# Sequence changes in a minibinder against a Candidatus Falkowbacteria endonuclease

Target, an endonuclease from Candidatus Falkowbacteria: MTERQNLGQRGEMLAKKYLQKNNYKIIATNYRIKRQEIDIIAKYKAKIIFVEVKTRVISVASQEENPLTARQTNNLKLAALSYCHENKISLETVQLDLIIILADTKKNLAELKHYRDIF

Starting binder: MVTEEDVRELAELLVRAFFRLGEGDDLDYEFMALEDDENVYVVLVRVPGYDRPVAVRLRLEPR

Backbone model:
Amino acid sequence: MTERQNLGQRGEMLAKKYLQKNNYKIIATNYRIKRQEIDIIAKYKAKIIFVEVKTRVISVASQEENPLTARQTNNLKLAALSYCHENKISLETVQLDLIIILADTKKNLAELKHYRDIF
Amino acid sequence: MVTEEDVRELAELLVRAFFRLGEGDDLDYEFMALEDDENVYVVLVRVPGYDRPVAVRLRLEPR
């Protein structure tokens, strides 16, 4: 397991705990469907929430933060559609979220941001 | 609902996940507040081996 993969798994575990403490019910993590992967699937009230988790290390040669690219957004949408089709879930109850976890060990800064309904 | 205990626990998890800790190190929480920017909690965590506390921000997107 690479350091990047290890950091991503740690970020997903933190996002899961965060969602649980905010009264989300976790349905699945690292869910594979067809050629896509969904980081977290959760239920909140009457909605099924598909969550992408991004873990970033801020570097000296820093680049602008992009919460999601068009490709990443499209992949998440395709995975959500596939999940709903296979589980007979109405698309009206679907929501896509993004959780960004940032750590900067040089500046002693860390942050968790939860963007809801990012369509 | 997010309580202060929940915020502290999340901050600890974040620090343990992404900051280097010595074996058996304990974390000490110096400060916790809700910022004027709604739904943002700031926790200052004293981490052994670092010369300043780690500032952890837990930010919720406004509804």

All structures and outcomes were computed, and none was confirmed by experiment.

## Design 1

Together, D51S and V56Y were predicted to be severely damaging, leaving no reliable bound structure. Binder D51, in a loop, had only grazed target N108, and V56, in the third strand, had grazed target A110. The larger tyrosine may have crowded that strand, but neither change was tested alone.

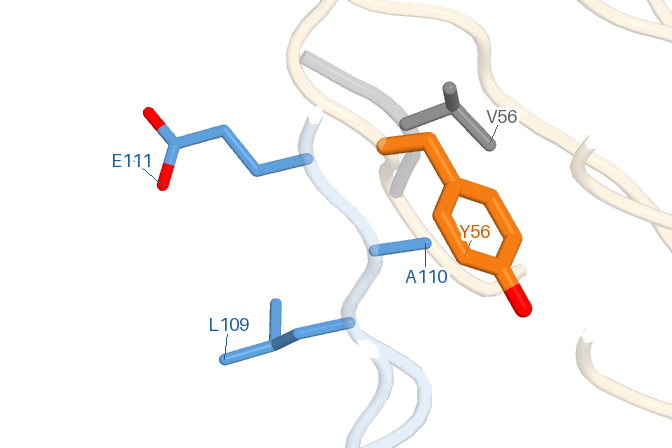
V56Y overlaid on the parent pose near target L109, A110 and E111, with the old side chain gray, the new one orange and target residues blue. The close-ups each come from a single predicted structure, whose polar contacts are dashed; only those that persist from model to model count as bonds in the text.

## Design 2

F18M with E61I was predicted to be highly damaging, and the binder could not be placed confidently. Its helical F18 had packed against target L7, R10, T55, I101 and A103, a largely nonpolar patch that flexible methionine might fill less well. Loop residue E61 had formed backbone hydrogen bonds to target H114 and R116.

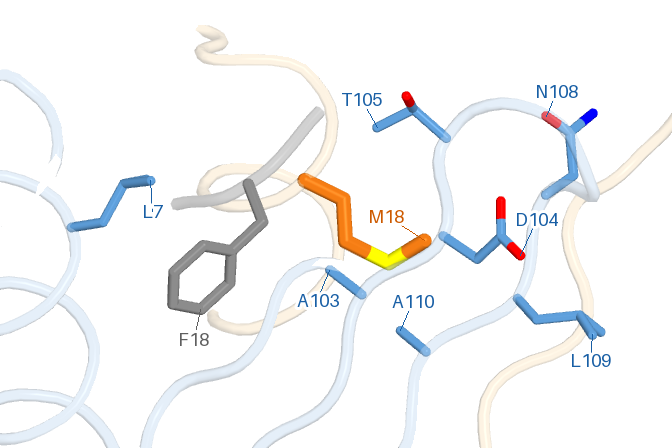
F18M overlaid on the parent pose near target L7, A103 and A110.

## Design 3

The combination of E9Q, L10Y, Y50Q and R52P was predicted to be damaging. In the binder helix, neutral Q9 lost the salt bridge to target K21, while Y10 hydrogen-bonded to target N22 but gave up packing on K17 and K21. Loop residues Q50 and P52 both hydrogen-bonded to target N108. The new polar contacts apparently did not offset the losses.

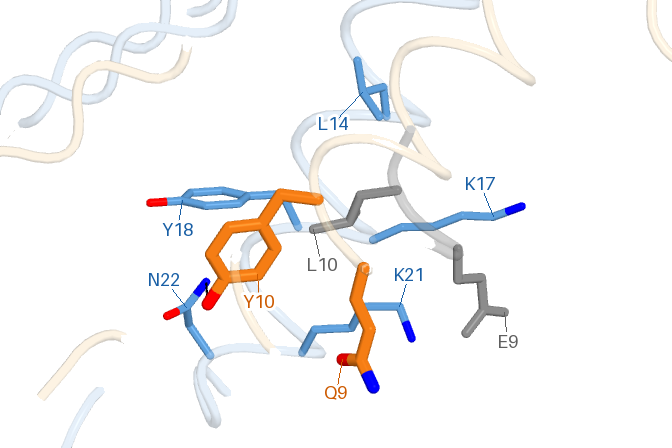
L10Y and E9Q beside target K17, Y18, K21 and N22.

## Design 4

Introducing V54A and E61L was predicted to be damaging. Binder A54, in the third strand, still touched target N108. L61 packed against target N22, Y24, H114 and R116 but lost its backbone hydrogen bonds, suggesting that the end of the strand pairing had loosened.

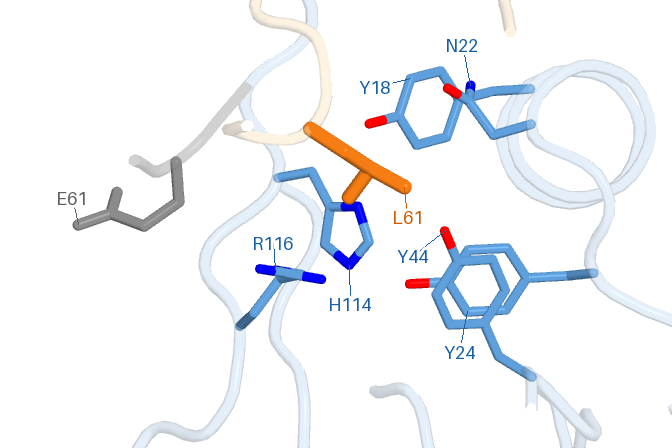
E61L near target N22, Y24, H114 and R116, with the old binder overlaid on the new pose.

## Design 5

For E9K with L14V, the predicted effect was damaging. Binder K9 put a positive charge near target K21, and the salt bridges from both positions 6 and 9 disappeared. The shorter V14 in the binder helix still met target L14 but no longer reached A110, possibly leaving a gap.

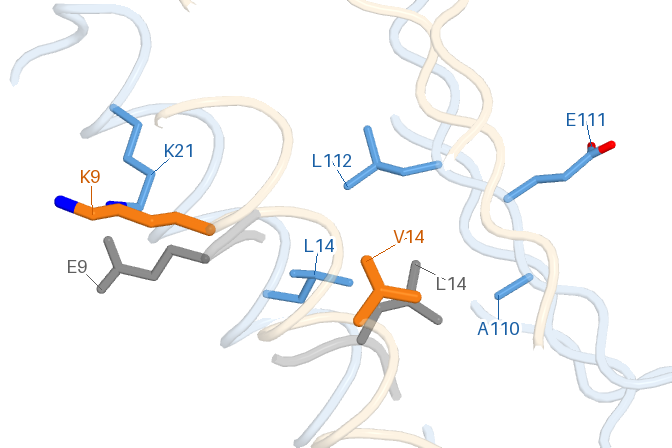
L14V and E9K near target L14, K21 and A110.

## Design 6

L14I, V54L, L60K and R63K were jointly predicted to be damaging. Binder I14, branched near the backbone like valine, also lost target A110. K60, in the third strand, gave up packing on target Y18, L54 stayed against target N108, and terminal K63 made no lasting contact. Reduced nonpolar packing was a plausible cause.

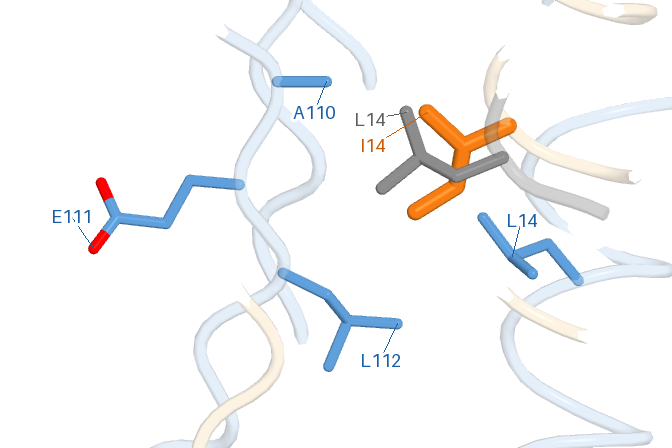
L14I beside target L14, A110, E111 and L112.

## Design 7

A design carrying E9F, R57F and R63N was predicted to be severely damaging, with no dependable binding mode. Phenylalanine could replace neither the salt bridge from binder E9 to target K21 nor that from strand residue R57 to target E111. These losses may have outweighed removing the positive binder R63 from beside target R116.

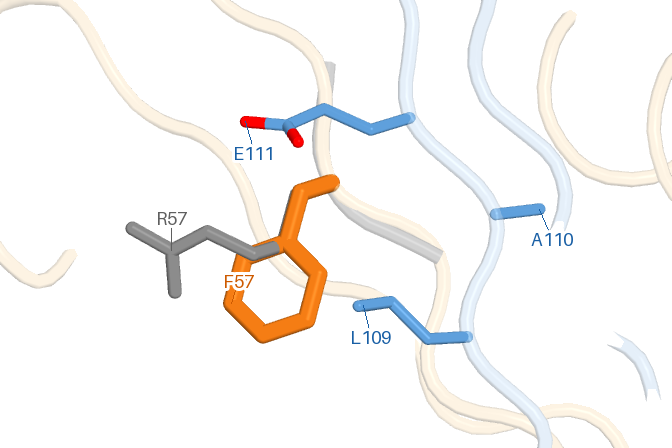
R57F near target L109, A110 and E111.

## Design 8

D25T, E38P and R59Q were together predicted to be advantageous and entered the parent sequence. Binder loop positions 25 and 38 had no steady target contact before or after. Strand residue Q59 kept backbone bonding to target L112 but lost it to H114, along with the E111 salt bridge and K113 packing. The contacts did not explain the gain.

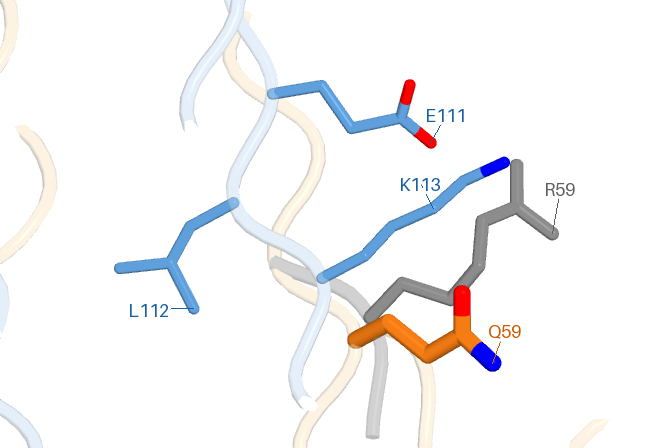
R59Q beside target E111, L112 and K113.

## Design 9

Pairing L13R with R63I was predicted to be highly damaging, and no convincing complex emerged. Binder L13, in the helix, had packed on target L14 and K17, whereas R63 had only brushed target R116. An arginine at position 13 might have been repelled by that lysine.

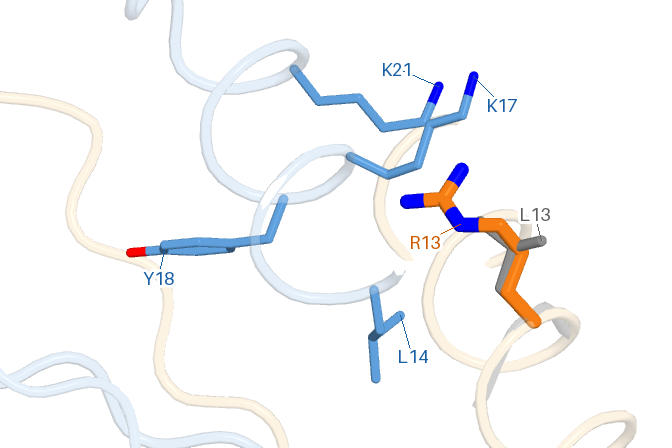
L13R overlaid on the parent pose near target L14, K17 and K21.

## Design 10

With D6T and F19M, the prediction was severely damaging and the binder's placement uncertain. Helical D6 had formed a salt bridge with target K21, and F19, just past the helix, had covered target T105, N108 and A110. Losing the charge, the aromatic ring or both could have been responsible.

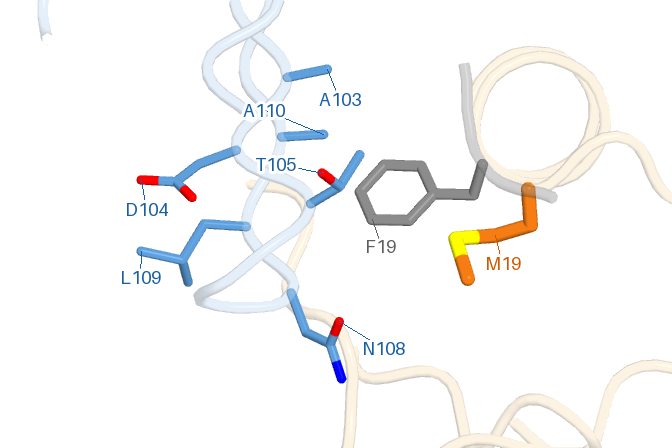
F19M overlaid on the parent pose near target T105, N108 and A110.

## Design 11

The third-strand changes A55I and L58I were predicted to be advantageous and were kept. Binder I55 preserved backbone hydrogen bonds to target N108 and A110 and added packing on L109. I58, like the leucine before it, lightly touched target L112. Isoleucine's preference for strands may also have steadied the pairing.

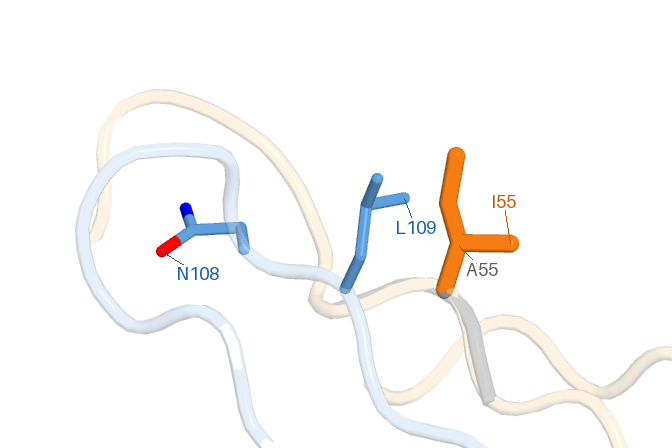
A55I beside target N108 and L109.

## Design 12

Combining L14W and Q59M was predicted to be highly damaging, yielding no trustworthy pose. Binder L14 had sat against target L14 and A110, where tryptophan may have been too bulky. Q59 had bonded to target L112 through its backbone, which methionine could in principle also do.

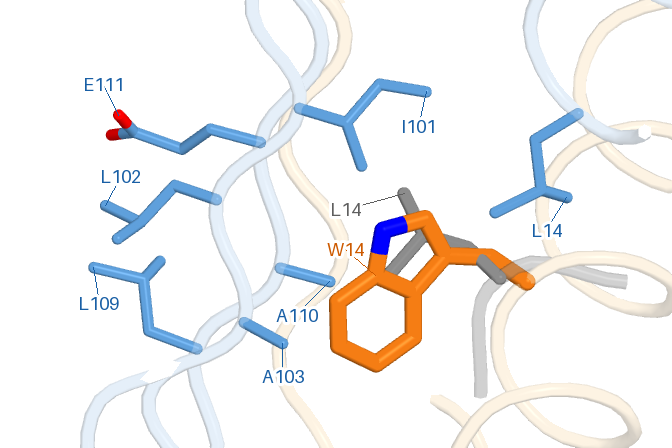
L14W near target L14, I101, L102 and A110.

## Design 13

V2I and V54I, predicted to be advantageous as a pair, joined the parent sequence. Near the binder's N-terminus, the longer I2 reached target K21 as well as N22, while I54 remained against target N108. Slightly fuller packing may have helped, although binder E61 lost a salt bridge to target R116.

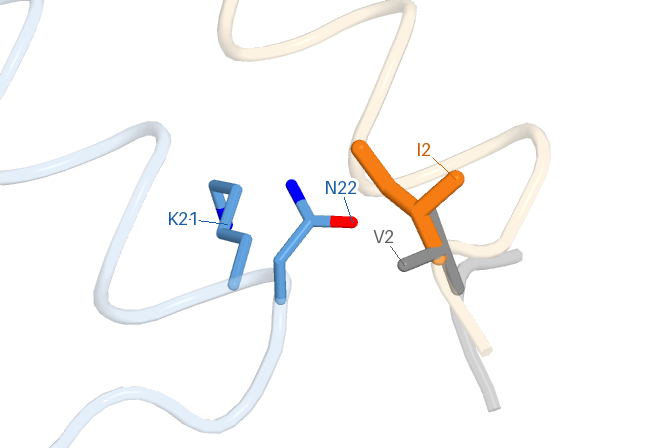
V2I beside target K21 and N22.

## Design 14

The set E9K, L13E, L14F and L60D was predicted to be advantageous and was carried forward. Binder F14 retained target L14 and A110 and extended to I101, L102, E111 and L112, apparently filling the space between the target's helix and strands. Binder E13 formed a salt bridge with target K17, and D60 exchanged packing on target H114 and R116 for a salt bridge to R116. K9 lost its bridge to target K21, so the other changes may have compensated.

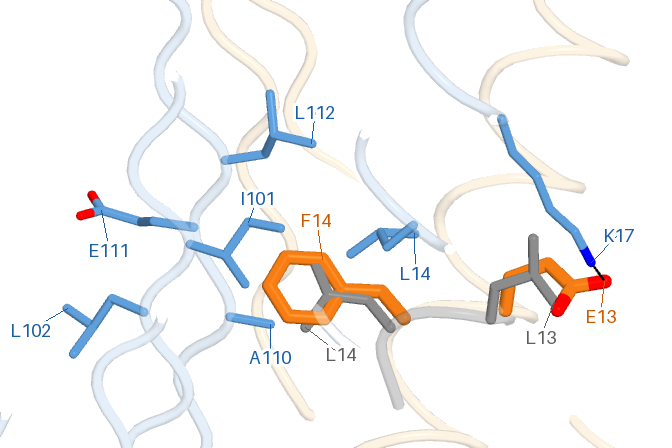
L14F and L13E among target L14, K17, I101, A110 and L112.

## Design 15

M1S with D6E was predicted to be tolerated, without a gain, and the parent sequence stood. Binder position 1 only grazed target N23 in either form. E6 still packed on target K21 but lost the salt bridge, suggesting that this bridge was dispensable here.

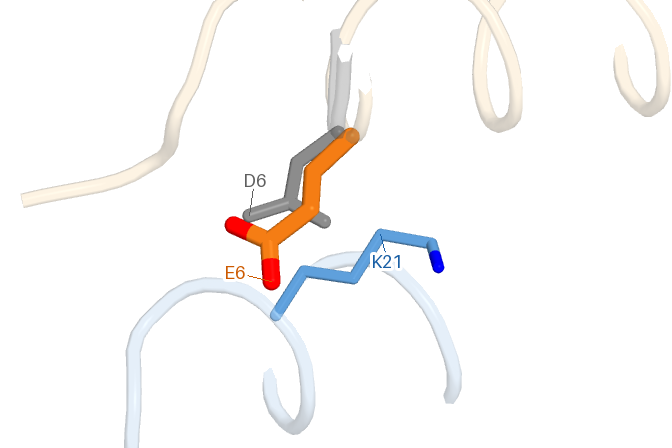
D6E beside target K21.

## Design 16

Taken together, L10V, R52E, Q59F and P62Q were predicted to be damaging. The shorter binder V10 lost target K17, E52 lost hydrogen bonds to target K106 and N108, and loop residue Q62 no longer packed on target K113 and Y115. F59 added packing on target E111 and K113, apparently too little to compensate.

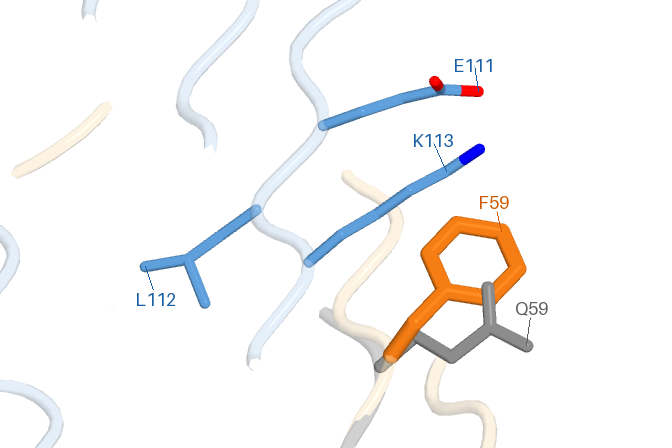
Q59F beside target E111, L112 and K113.

## Design 17

The reversions I2V and I54V were predicted to be damaging. Binder V2 lost target N22 and scarcely reached K21, while V54 still met target N108. This agreed with design 13, again without separating the two positions.

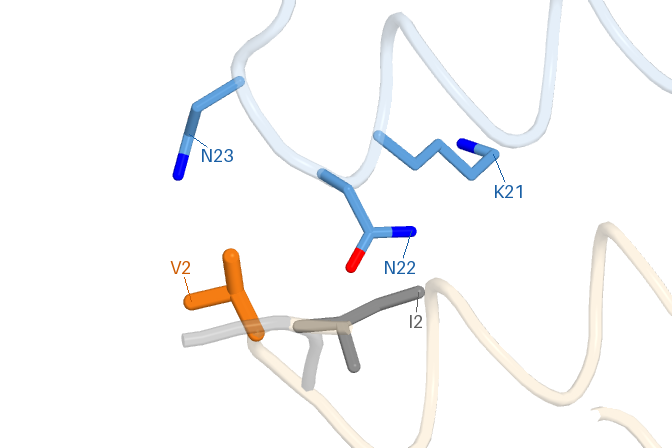
I2V near target K21, N22 and N23.

## Design 18

Y50W and R63I were predicted to be tolerated, with no net benefit, and were not retained. Binder W50 packed on target N108 as tyrosine had, and the previously free terminal position just brushed target Y44. This tolerance pointed to L13R as the likelier problem in design 9, although the parent sequence differed.

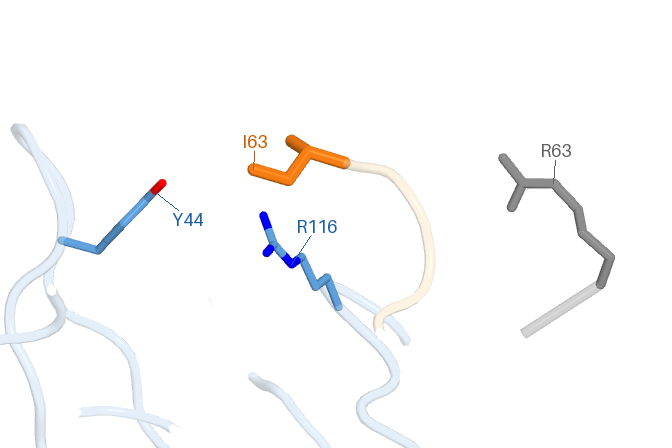
R63I near target Y44 and R116, with the old binder overlaid on the new pose.

## Design 19

F14Y, A17E, F18L and R57L were collectively predicted to be severely damaging, and no credible complex was obtained. Binder F14 and F18 had supplied broad nonpolar packing, A17 a backbone hydrogen bond to target R10, and R57 the salt bridge to target E111. A buried hydroxyl, a smaller side chain or the lost charge pair could each have contributed.

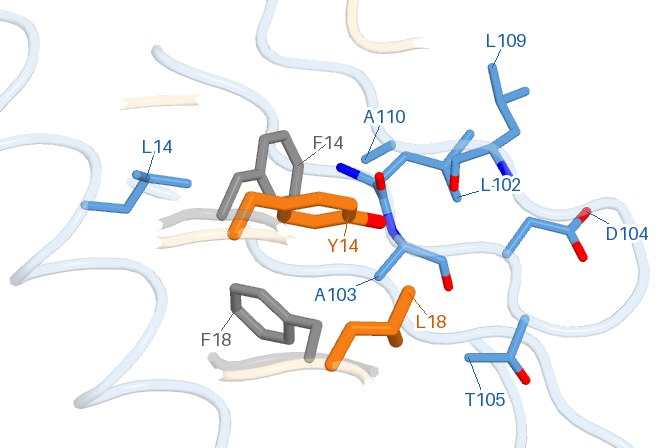
F14Y and F18L overlaid on the parent pose near target L14, L102, A103 and A110.

## Overall result

Design 14 was the best, with a confidently modelled interface predicted to be far better than the starting one. It carried V2I, E9K, L13E, L14F, D25T, E38P, V54I, A55I, L58I, R59Q and L60D.

Final binder: MITEEDVRKLAEEFVRAFFRLGEGTDLDYEFMALEDDPNVYVVLVRVPGYDRPIIVRIQDEPR

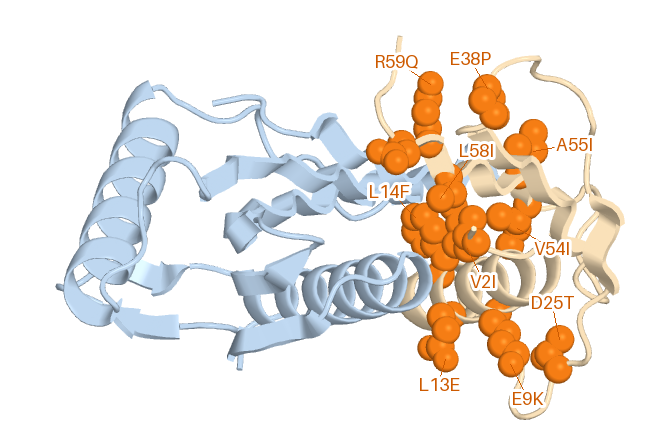
The final complex, with the target pale blue, the binder pale orange and side chains that differed from the start as orange spheres.

The predictions favored a binder strand whose backbone paired with the target at N108, A110, L112 and H114, through binder positions 55, 57, 59 and 61. Isoleucines at 54, 55 and 58 suited this strand. Alongside it, the preferred designs placed phenylalanines at binder positions 14, 18 and 19 over the largely nonpolar surface around target L7, L14, I101, A103 and A110, with binder I2 and L10 packing on the target helix near K21.

Around this core, the favored charges complemented the target: binder E13 faced K17, D60 faced R116, and R57 faced E111. The salt bridges to target K21 appeared less essential.

The predictions disfavored valine, isoleucine, tryptophan or tyrosine at binder position 14, replacement of F18, F19 or R57, arginine at 13, and nonpolar substitutes for E61. Because every design combined changes, these preferences for individual positions remained inferences.